# Designing a minibinder against a RelE/StbE family toxin

The target is a RelE/StbE family mRNA interferase toxin from a type II toxin-antitoxin system of the DPANN group. The sequence used may be one domain of it.

Target sequence: MYSFTTRSKKAEKQFYEVIKQRKGIKEKLQELQKDPHKKLDAHKLKGKLAGKWSCYLGGDIRLVYEIDNEKKEIIVCAAGSHKQSYT

Starting binder, 94 residues: MIKIKIRYRDQPGKVVEKLYDEKGVKELFKSNYALAAEIDNMEEELKEALRLAKRYFRGEKLSEAEKKLIKKALDVLVQLSFPKIESVEVVLPQ

Predicted complex (target, then binder):
Amino acid sequence: MYSFTTRSKKAEKQFYEVIKQRKGIKEKLQELQKDPHKKLDAHKLKGKLAGKWSCYLGGDIRLVYEIDNEKKEIIVCAAGSHKQSYT
Amino acid sequence: MIKIKIRYRDQPGKVVEKLYDEKGVKELFKSNYALAAEIDNMEEELKEALRLAKRYFRGEKLSEAEKKLIKKALDVLVQLSFPKIESVEVVLPQ
Repeated sequence: MYSFTTRSKKAEKQFYEVIKQRKGIKEKLQELQKDPHKKLDAHKLKGKLAGKWSCYLGGDIRLVYEIDNEKKEIIVCAAGSHKQSYT
Repeated sequence: MIKIKIRYRDQPGKVVEKLYDEKGVKELFKSNYALAAEIDNMEEELKEALRLAKRYFRGEKLSEAEKKLIKKALDVLVQLSFPKIESVEVVLPQ
């Protein structure tokens, strides 16, 4: 299983805020730890964000991370929710 | 208006076009700023891109380099705003 680490103190704050404020997030994070390349609709980002991954923690909550396969680490770069409305 | 062409991974072969006025662009920035600003020190790029987008909507002519800054910022914000993004193309029609 992969372990979590964070890129910065800001990423750490974002990550813990998401965990504290939403039910079920810990269970979703355990799913991601089993396979951070596939679970939770994980996908590679492109362009400016190349080298990073994104997955969904439920609702409008995103986790942006990198994967260190040698250390078995998920390196959290940013975490948070967003709300988008279009018409 | 700014046009954003999106391909979603669960809708192969389809291009979804979204049209954004200034209000819509401001909402993209507002909704995702905190998340995007923490990624690779993008905060200054995001501030400048929003400034340039406001100039664009006021009718000012921008250089290709200035337009590129807007496009790069919007690409990031859209990738963070929508699920299952395969690709994003941002068009500033003049």

The site spans target strands carrying Y56, R62 and V64, loops carrying D41, K46, K48, L49, K52 and K83, and helical K10 and Q14. All structures and outcomes here are computed predictions, with no laboratory measurement behind them.

Each round mutates the current lead, the best design so far, and is compared with it. Residues belong to the binder unless marked as the target's.

## Helix 1, strand 1 and the loop after helix 3

Q: In round 1, should P83->R be expected to bind worse than the starting design?

A: No, about the same, so the start remains the current lead. Like proline, arginine rests against target Y56, and it adds a salt bridge to target D41. Neighbouring K84 loses contact with that aspartate, which may cancel the benefit.

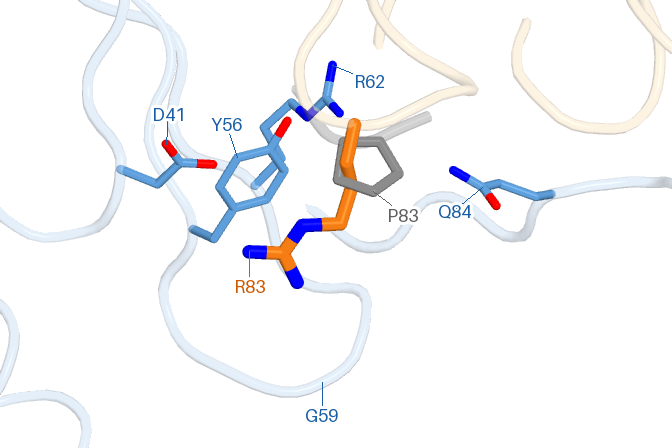
P83->R near target D41 and Y56, with the old side chain gray, the new one orange and target residues blue. Each close-up shows one of several predicted models, with close polar atoms joined by dashes; the text follows the consensus of the predictions, so the two can differ.

Q: Is round 2's E38->K bad news for predicted binding?

A: No, it is neutral news, and E38 stays. Reversing this helix 1 charge trades a salt bridge with target K10 for packing against target Q14, suggesting that the bridge is dispensable.

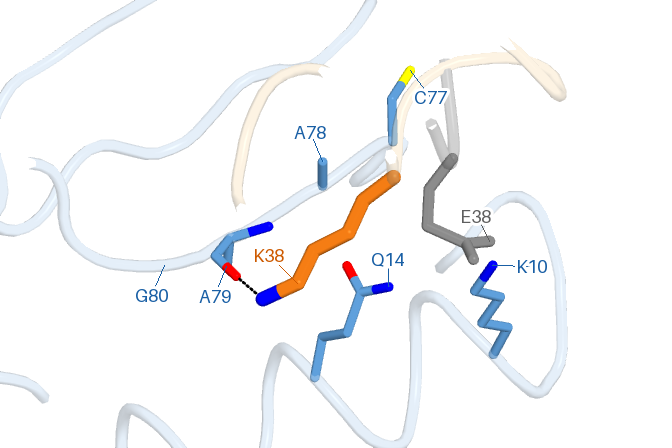
E38->K beside target K10 and Q14.

Q: Is round 3, R9->I with K84->R, an upgrade or a downgrade?

A: Neither; it is a predicted sideways move and is set aside. I9 still touches target H43 but loses the hydrogen bond to it and the salt bridge to target D41. R84 bridges to that aspartate instead, perhaps compensating.

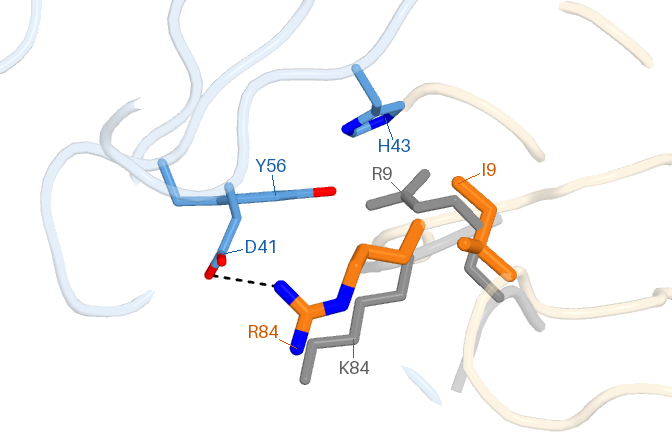
R9->I and K84->R with target D41, H43 and Y56.

Q: Does N32->S gain or lose predicted affinity in round 4?

A: It gains predicted affinity and becomes the current lead. In helix 1, N32 only grazes target H82, and serine has no lasting contact. The benefit seems indirect: Y8 and D10 now reach target Y86, and E38 meets target Q14.

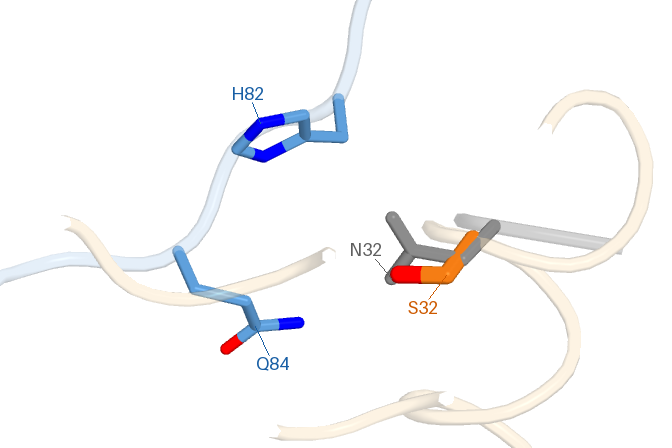
N32->S near target H82 and Q84.

Q: In round 5, does P83->R compromise modelled binding with S32 present?

A: No, it matches the current lead and is not kept. Position 83 shifts its packing from target Y86 to target Y56, while Y8 and D10 also release target Y86, apparently an even exchange.

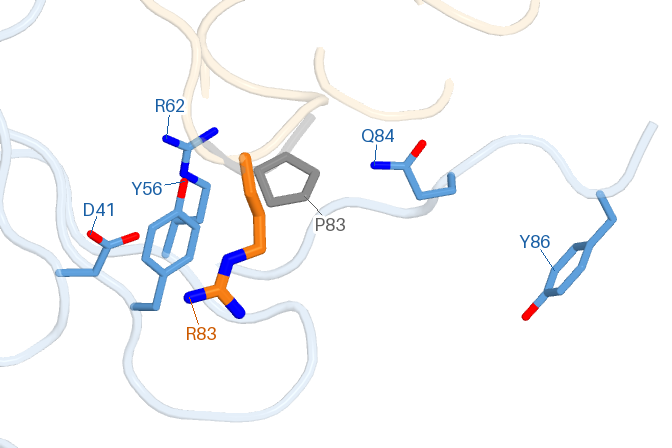
P83->R with target Y56 and Y86.

Q: Should round 6's Y8->R, F82->M and E86->R weaken predicted binding?

A: No, it stays about level, and the current lead stands. R8 loses target Y86, and R86 gives up its bonds to target K46. M82 swaps packing against target Q84 and S85 for a backbone hydrogen bond to target R62, possibly offsetting those losses.

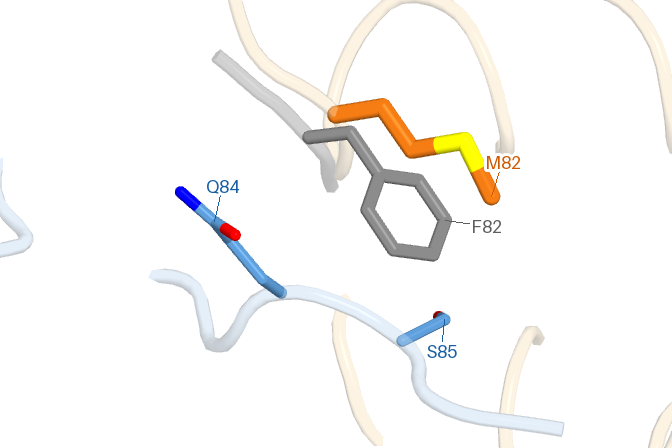
F82->M beside target Q84 and S85.

## Helix 3 and its surroundings

Q: Are Y33->F, A73->M and P83->R bad news in round 7?

A: No, good news: predicted binding rises greatly, and all three are carried forward. M73 reaches target K48, which alanine does not, and K72 joins it. R83 moves onto target Y56, while position 33 has no steady contact before or after. Methionine against the lysine's hydrocarbon stem is a plausible contributor, but no single mutation can take the credit.

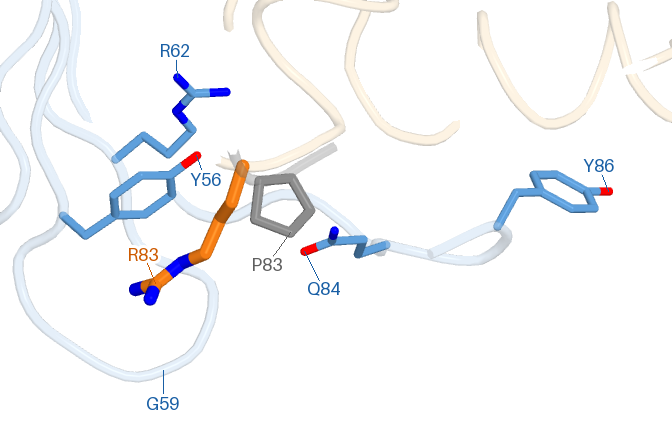
P83->R among target Y56, R62 and Y86.

Q: Is round 8, K72->E with E86->R, an upgrade or a downgrade?

A: A predicted upgrade, and both join the current lead. The direct contacts do not explain it, since E72 loosens from target K48 and R86 from target K46. The gain may lie elsewhere: Q79 meets target L49, K84 meets target D41, and the F82 backbone bonds to target R62.

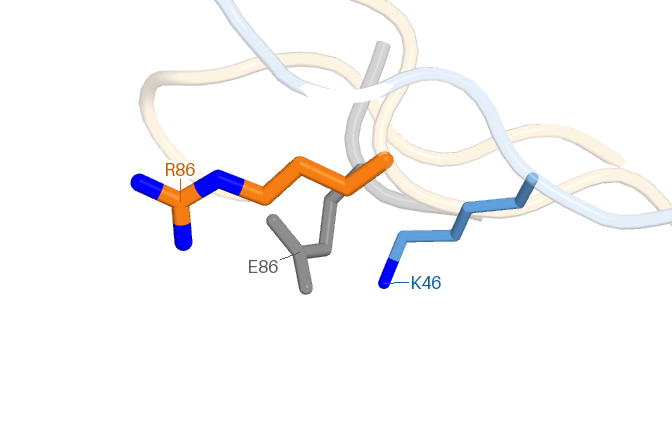
E86->R beside target K46.

Q: Do S31->E, S81->Q and R83->E gain or lose modelled affinity in round 9?

A: They lose a great deal and are dropped. The backbone hydrogen bonds from S31 to target K83 and from S81 to target Q84 disappear. Both E83 and K84 lack the former salt bridges to target D41, which may repel the new glutamate.

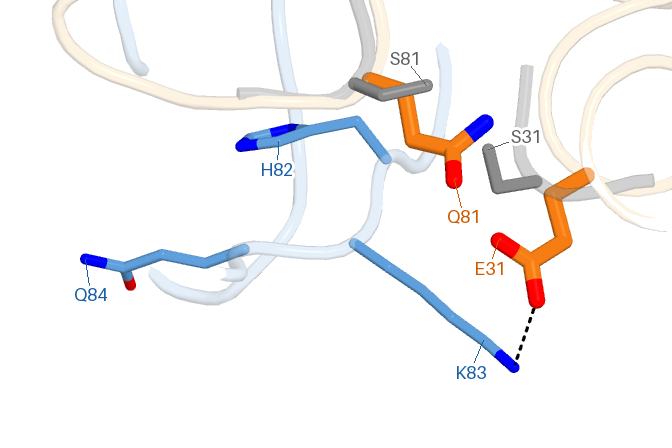
S31->E and S81->Q with target H82, K83 and Q84.

Q: Do round 10's S31->R and L80->D compromise predicted binding?

A: Yes, severely, so neither is kept. R31 touches target Y86 but loses the backbone bond to target K83. D80 loses leucine's packing against target L49 and its backbone bond to target R62. A charge is probably costly in this greasy spot, though the mutations are not separated.

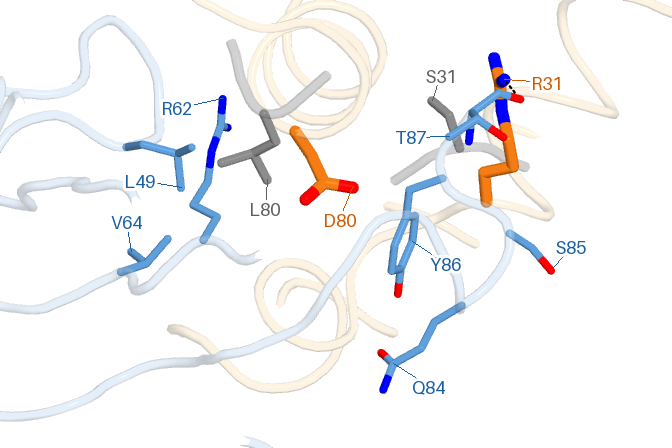
S31->R and L80->D with target L49, R62 and Y86.

Q: In round 11, should E45->S with S81->N be expected to bind worse?

A: Yes, worse than the current lead, which stands. Serine gives up the helix 2 salt bridge to target K48, and M73 leaves that lysine too. N81 bonds to target S85 in place of target Q84. Either change could be responsible.

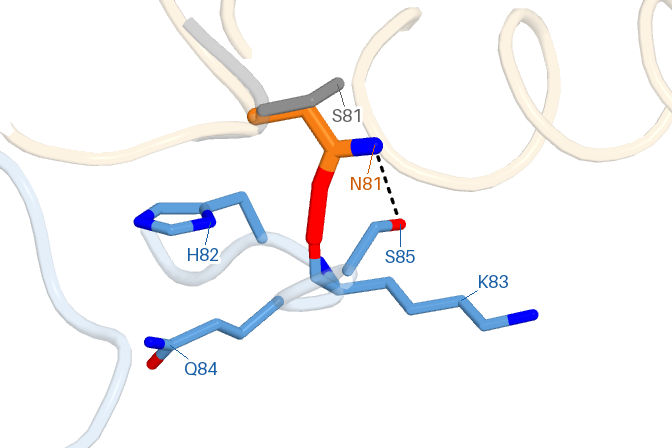
S81->N near target Q84 and S85.

Q: Are D40->Y, L80->D and R83->D bad news in round 12?

A: Yes, predicted binding suffers heavily, and they are discarded. The original residues provide salt bridges to target K52 and D41 and packing against target L49. The variant cannot be placed reliably on the target, so its contacts are unknown.

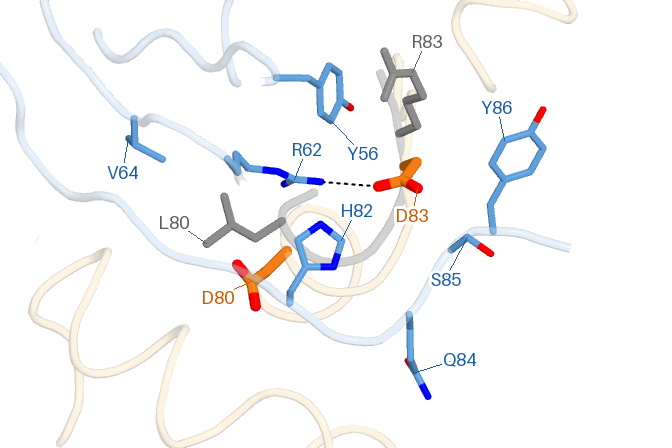
L80->D and R83->D with target Y56, R62 and V64.

## The binder's loops and adjoining helices

Q: Is round 13's K84->T an upgrade or a downgrade?

A: A predicted downgrade, so K84 stays. Threonine keeps the backbone bond to target Y56 but loses the packing against target D41, H43 and Y56. Both positions 83 and 84 lose their bridges to target D41, suggesting that length and positive charge matter here.

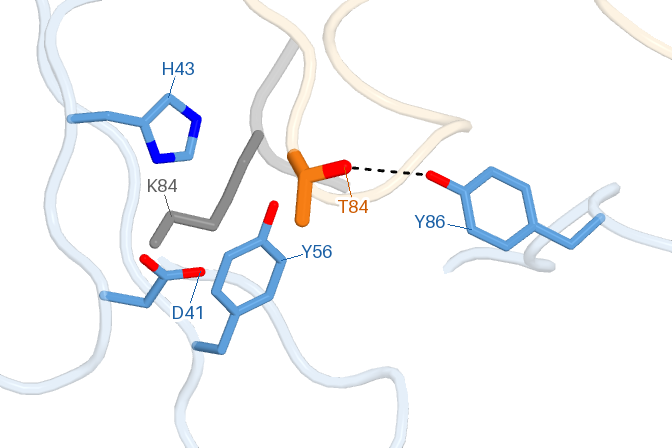
K84->T with target D41, H43 and Y56.

Q: Does I39->F gain or lose predicted affinity in round 14?

A: It loses predicted affinity, and I39 remains. Phenylalanine retains contact with target L49, K52 and V64 and adds target C77 and A78, but L35 loses target R62. The ring may be too bulky for a space that fits isoleucine.

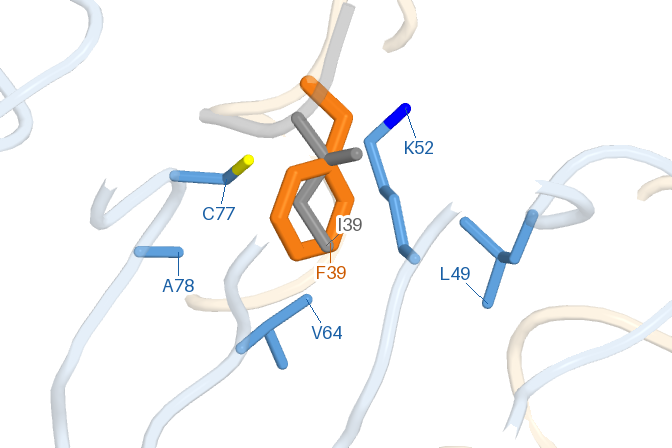
I39->F among target L49, K52, V64, C77 and A78.

Q: Do E27->S and S31->Q compromise modelled binding in round 15?

A: No, they match the current lead without replacing it. Position 27 has no stable contact either way. Q31 replaces the backbone bond to target K83 with packing against the same residue, which may serve equally well.

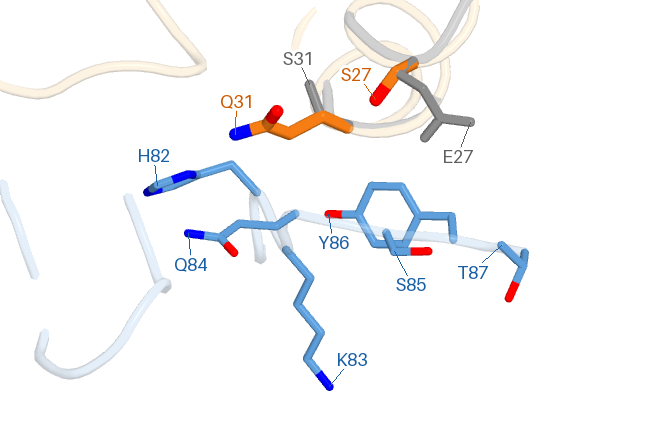
E27->S and S31->Q near target K83, Q84 and S85.

Q: Should round 16's K18->N, E27->F and Q79->M weaken predicted binding?

A: Yes, and the current lead holds. Methionine packs against target L45 and K46 but cannot reproduce glutamine's hydrogen bond to the target K46 backbone. That may be the cost, although N18 also loses a faint contact with target T87 and F27 newly touches target S85.

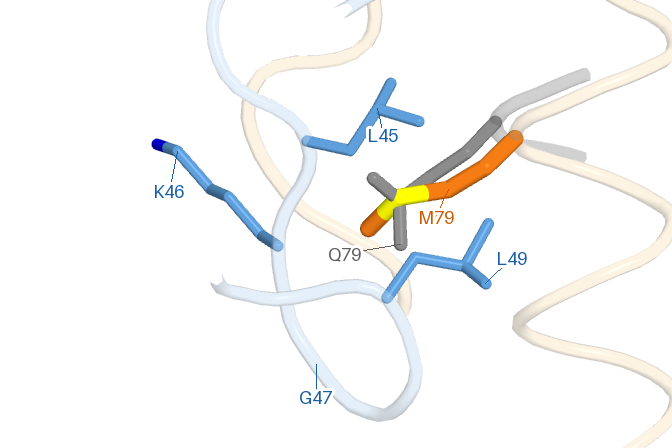
Q79->M beside target L45, K46 and L49.

Q: Are E38->L, D40->Y and F82->Y bad news in round 17?

A: Yes, predicted binding falls sharply, and none is kept. L38 preserves packing against target K10 and Q14, and Y82 adds target Q84 and Y86. However, Y40 forfeits the salt bridge to target K52, while R83 and K84 lose theirs to target D41. The lost charge pairs probably outweigh the gains.

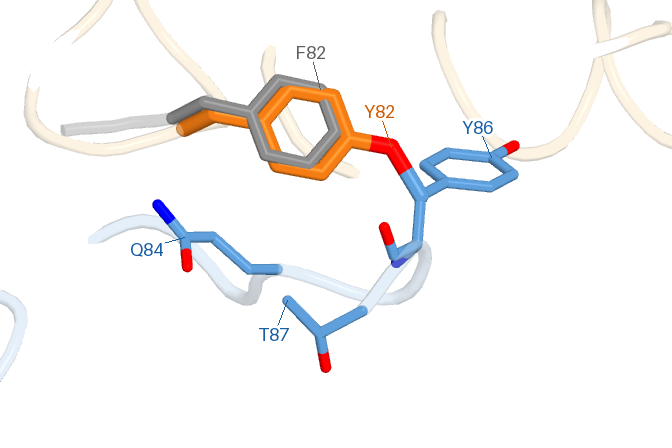
F82->Y with target Q84, Y86 and T87.

Q: Is round 18's R83->M an upgrade or a downgrade?

A: A predicted downgrade, so R83 stays. Methionine still lies against target Y56 but cannot form the salt bridge to target D41. The charge appears useful in this background, although arginine does no better than proline in rounds 1 and 5.

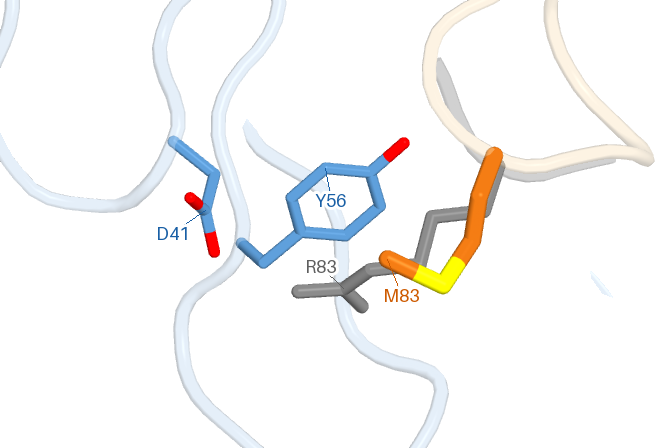
R83->M beside target D41 and Y56.

## The whole interface

The best design comes from round 8 and carries N32->S, Y33->F, K72->E, A73->M, P83->R and E86->R. It is predicted to bind far better than the start, with a confidently modelled interface.

Final binder: MIKIKIRYRDQPGKVVEKLYDEKGVKELFKSSFALAAEIDNMEEELKEALRLAKRYFRGEKLSEAEKKLIKEMLDVLVQLSFRKIRSVEVVLPQ

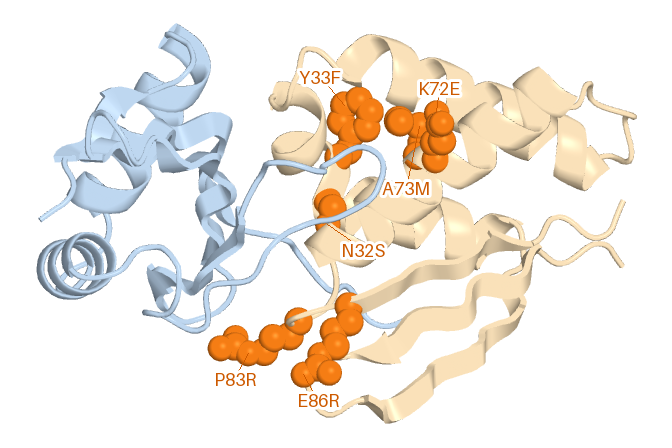
The final complex, with the target pale blue, the binder pale orange and side chains that differ from the start as orange spheres.

The predictions favor a hydrophobic centre of moderately sized side chains: L35, I39, V76 and L80 over the patch formed by target L49, V64 and A78. Beside it, Q79 offers a polar side chain to the target K46 backbone, and the backbones of Q79, L80 and F82 bond to target R62.

Around that centre, they favor complementary charges: long, positive R83 and K84 at target D41, acidic D40 at target K52, and E45 with hydrophobic M73 at target K48. Small serine is preferred to asparagine at position 32. Single mutations support the choices at 32, 39, 83 and 84; the others are inferred from combined mutations or contacts alone.

The predictions argue against phenylalanine at 39 and against removing the positive charge at 83 or 84 in the final background. Aspartate at 80 and tyrosine at 40 also look worth avoiding, since every combination containing either has far worse predicted binding.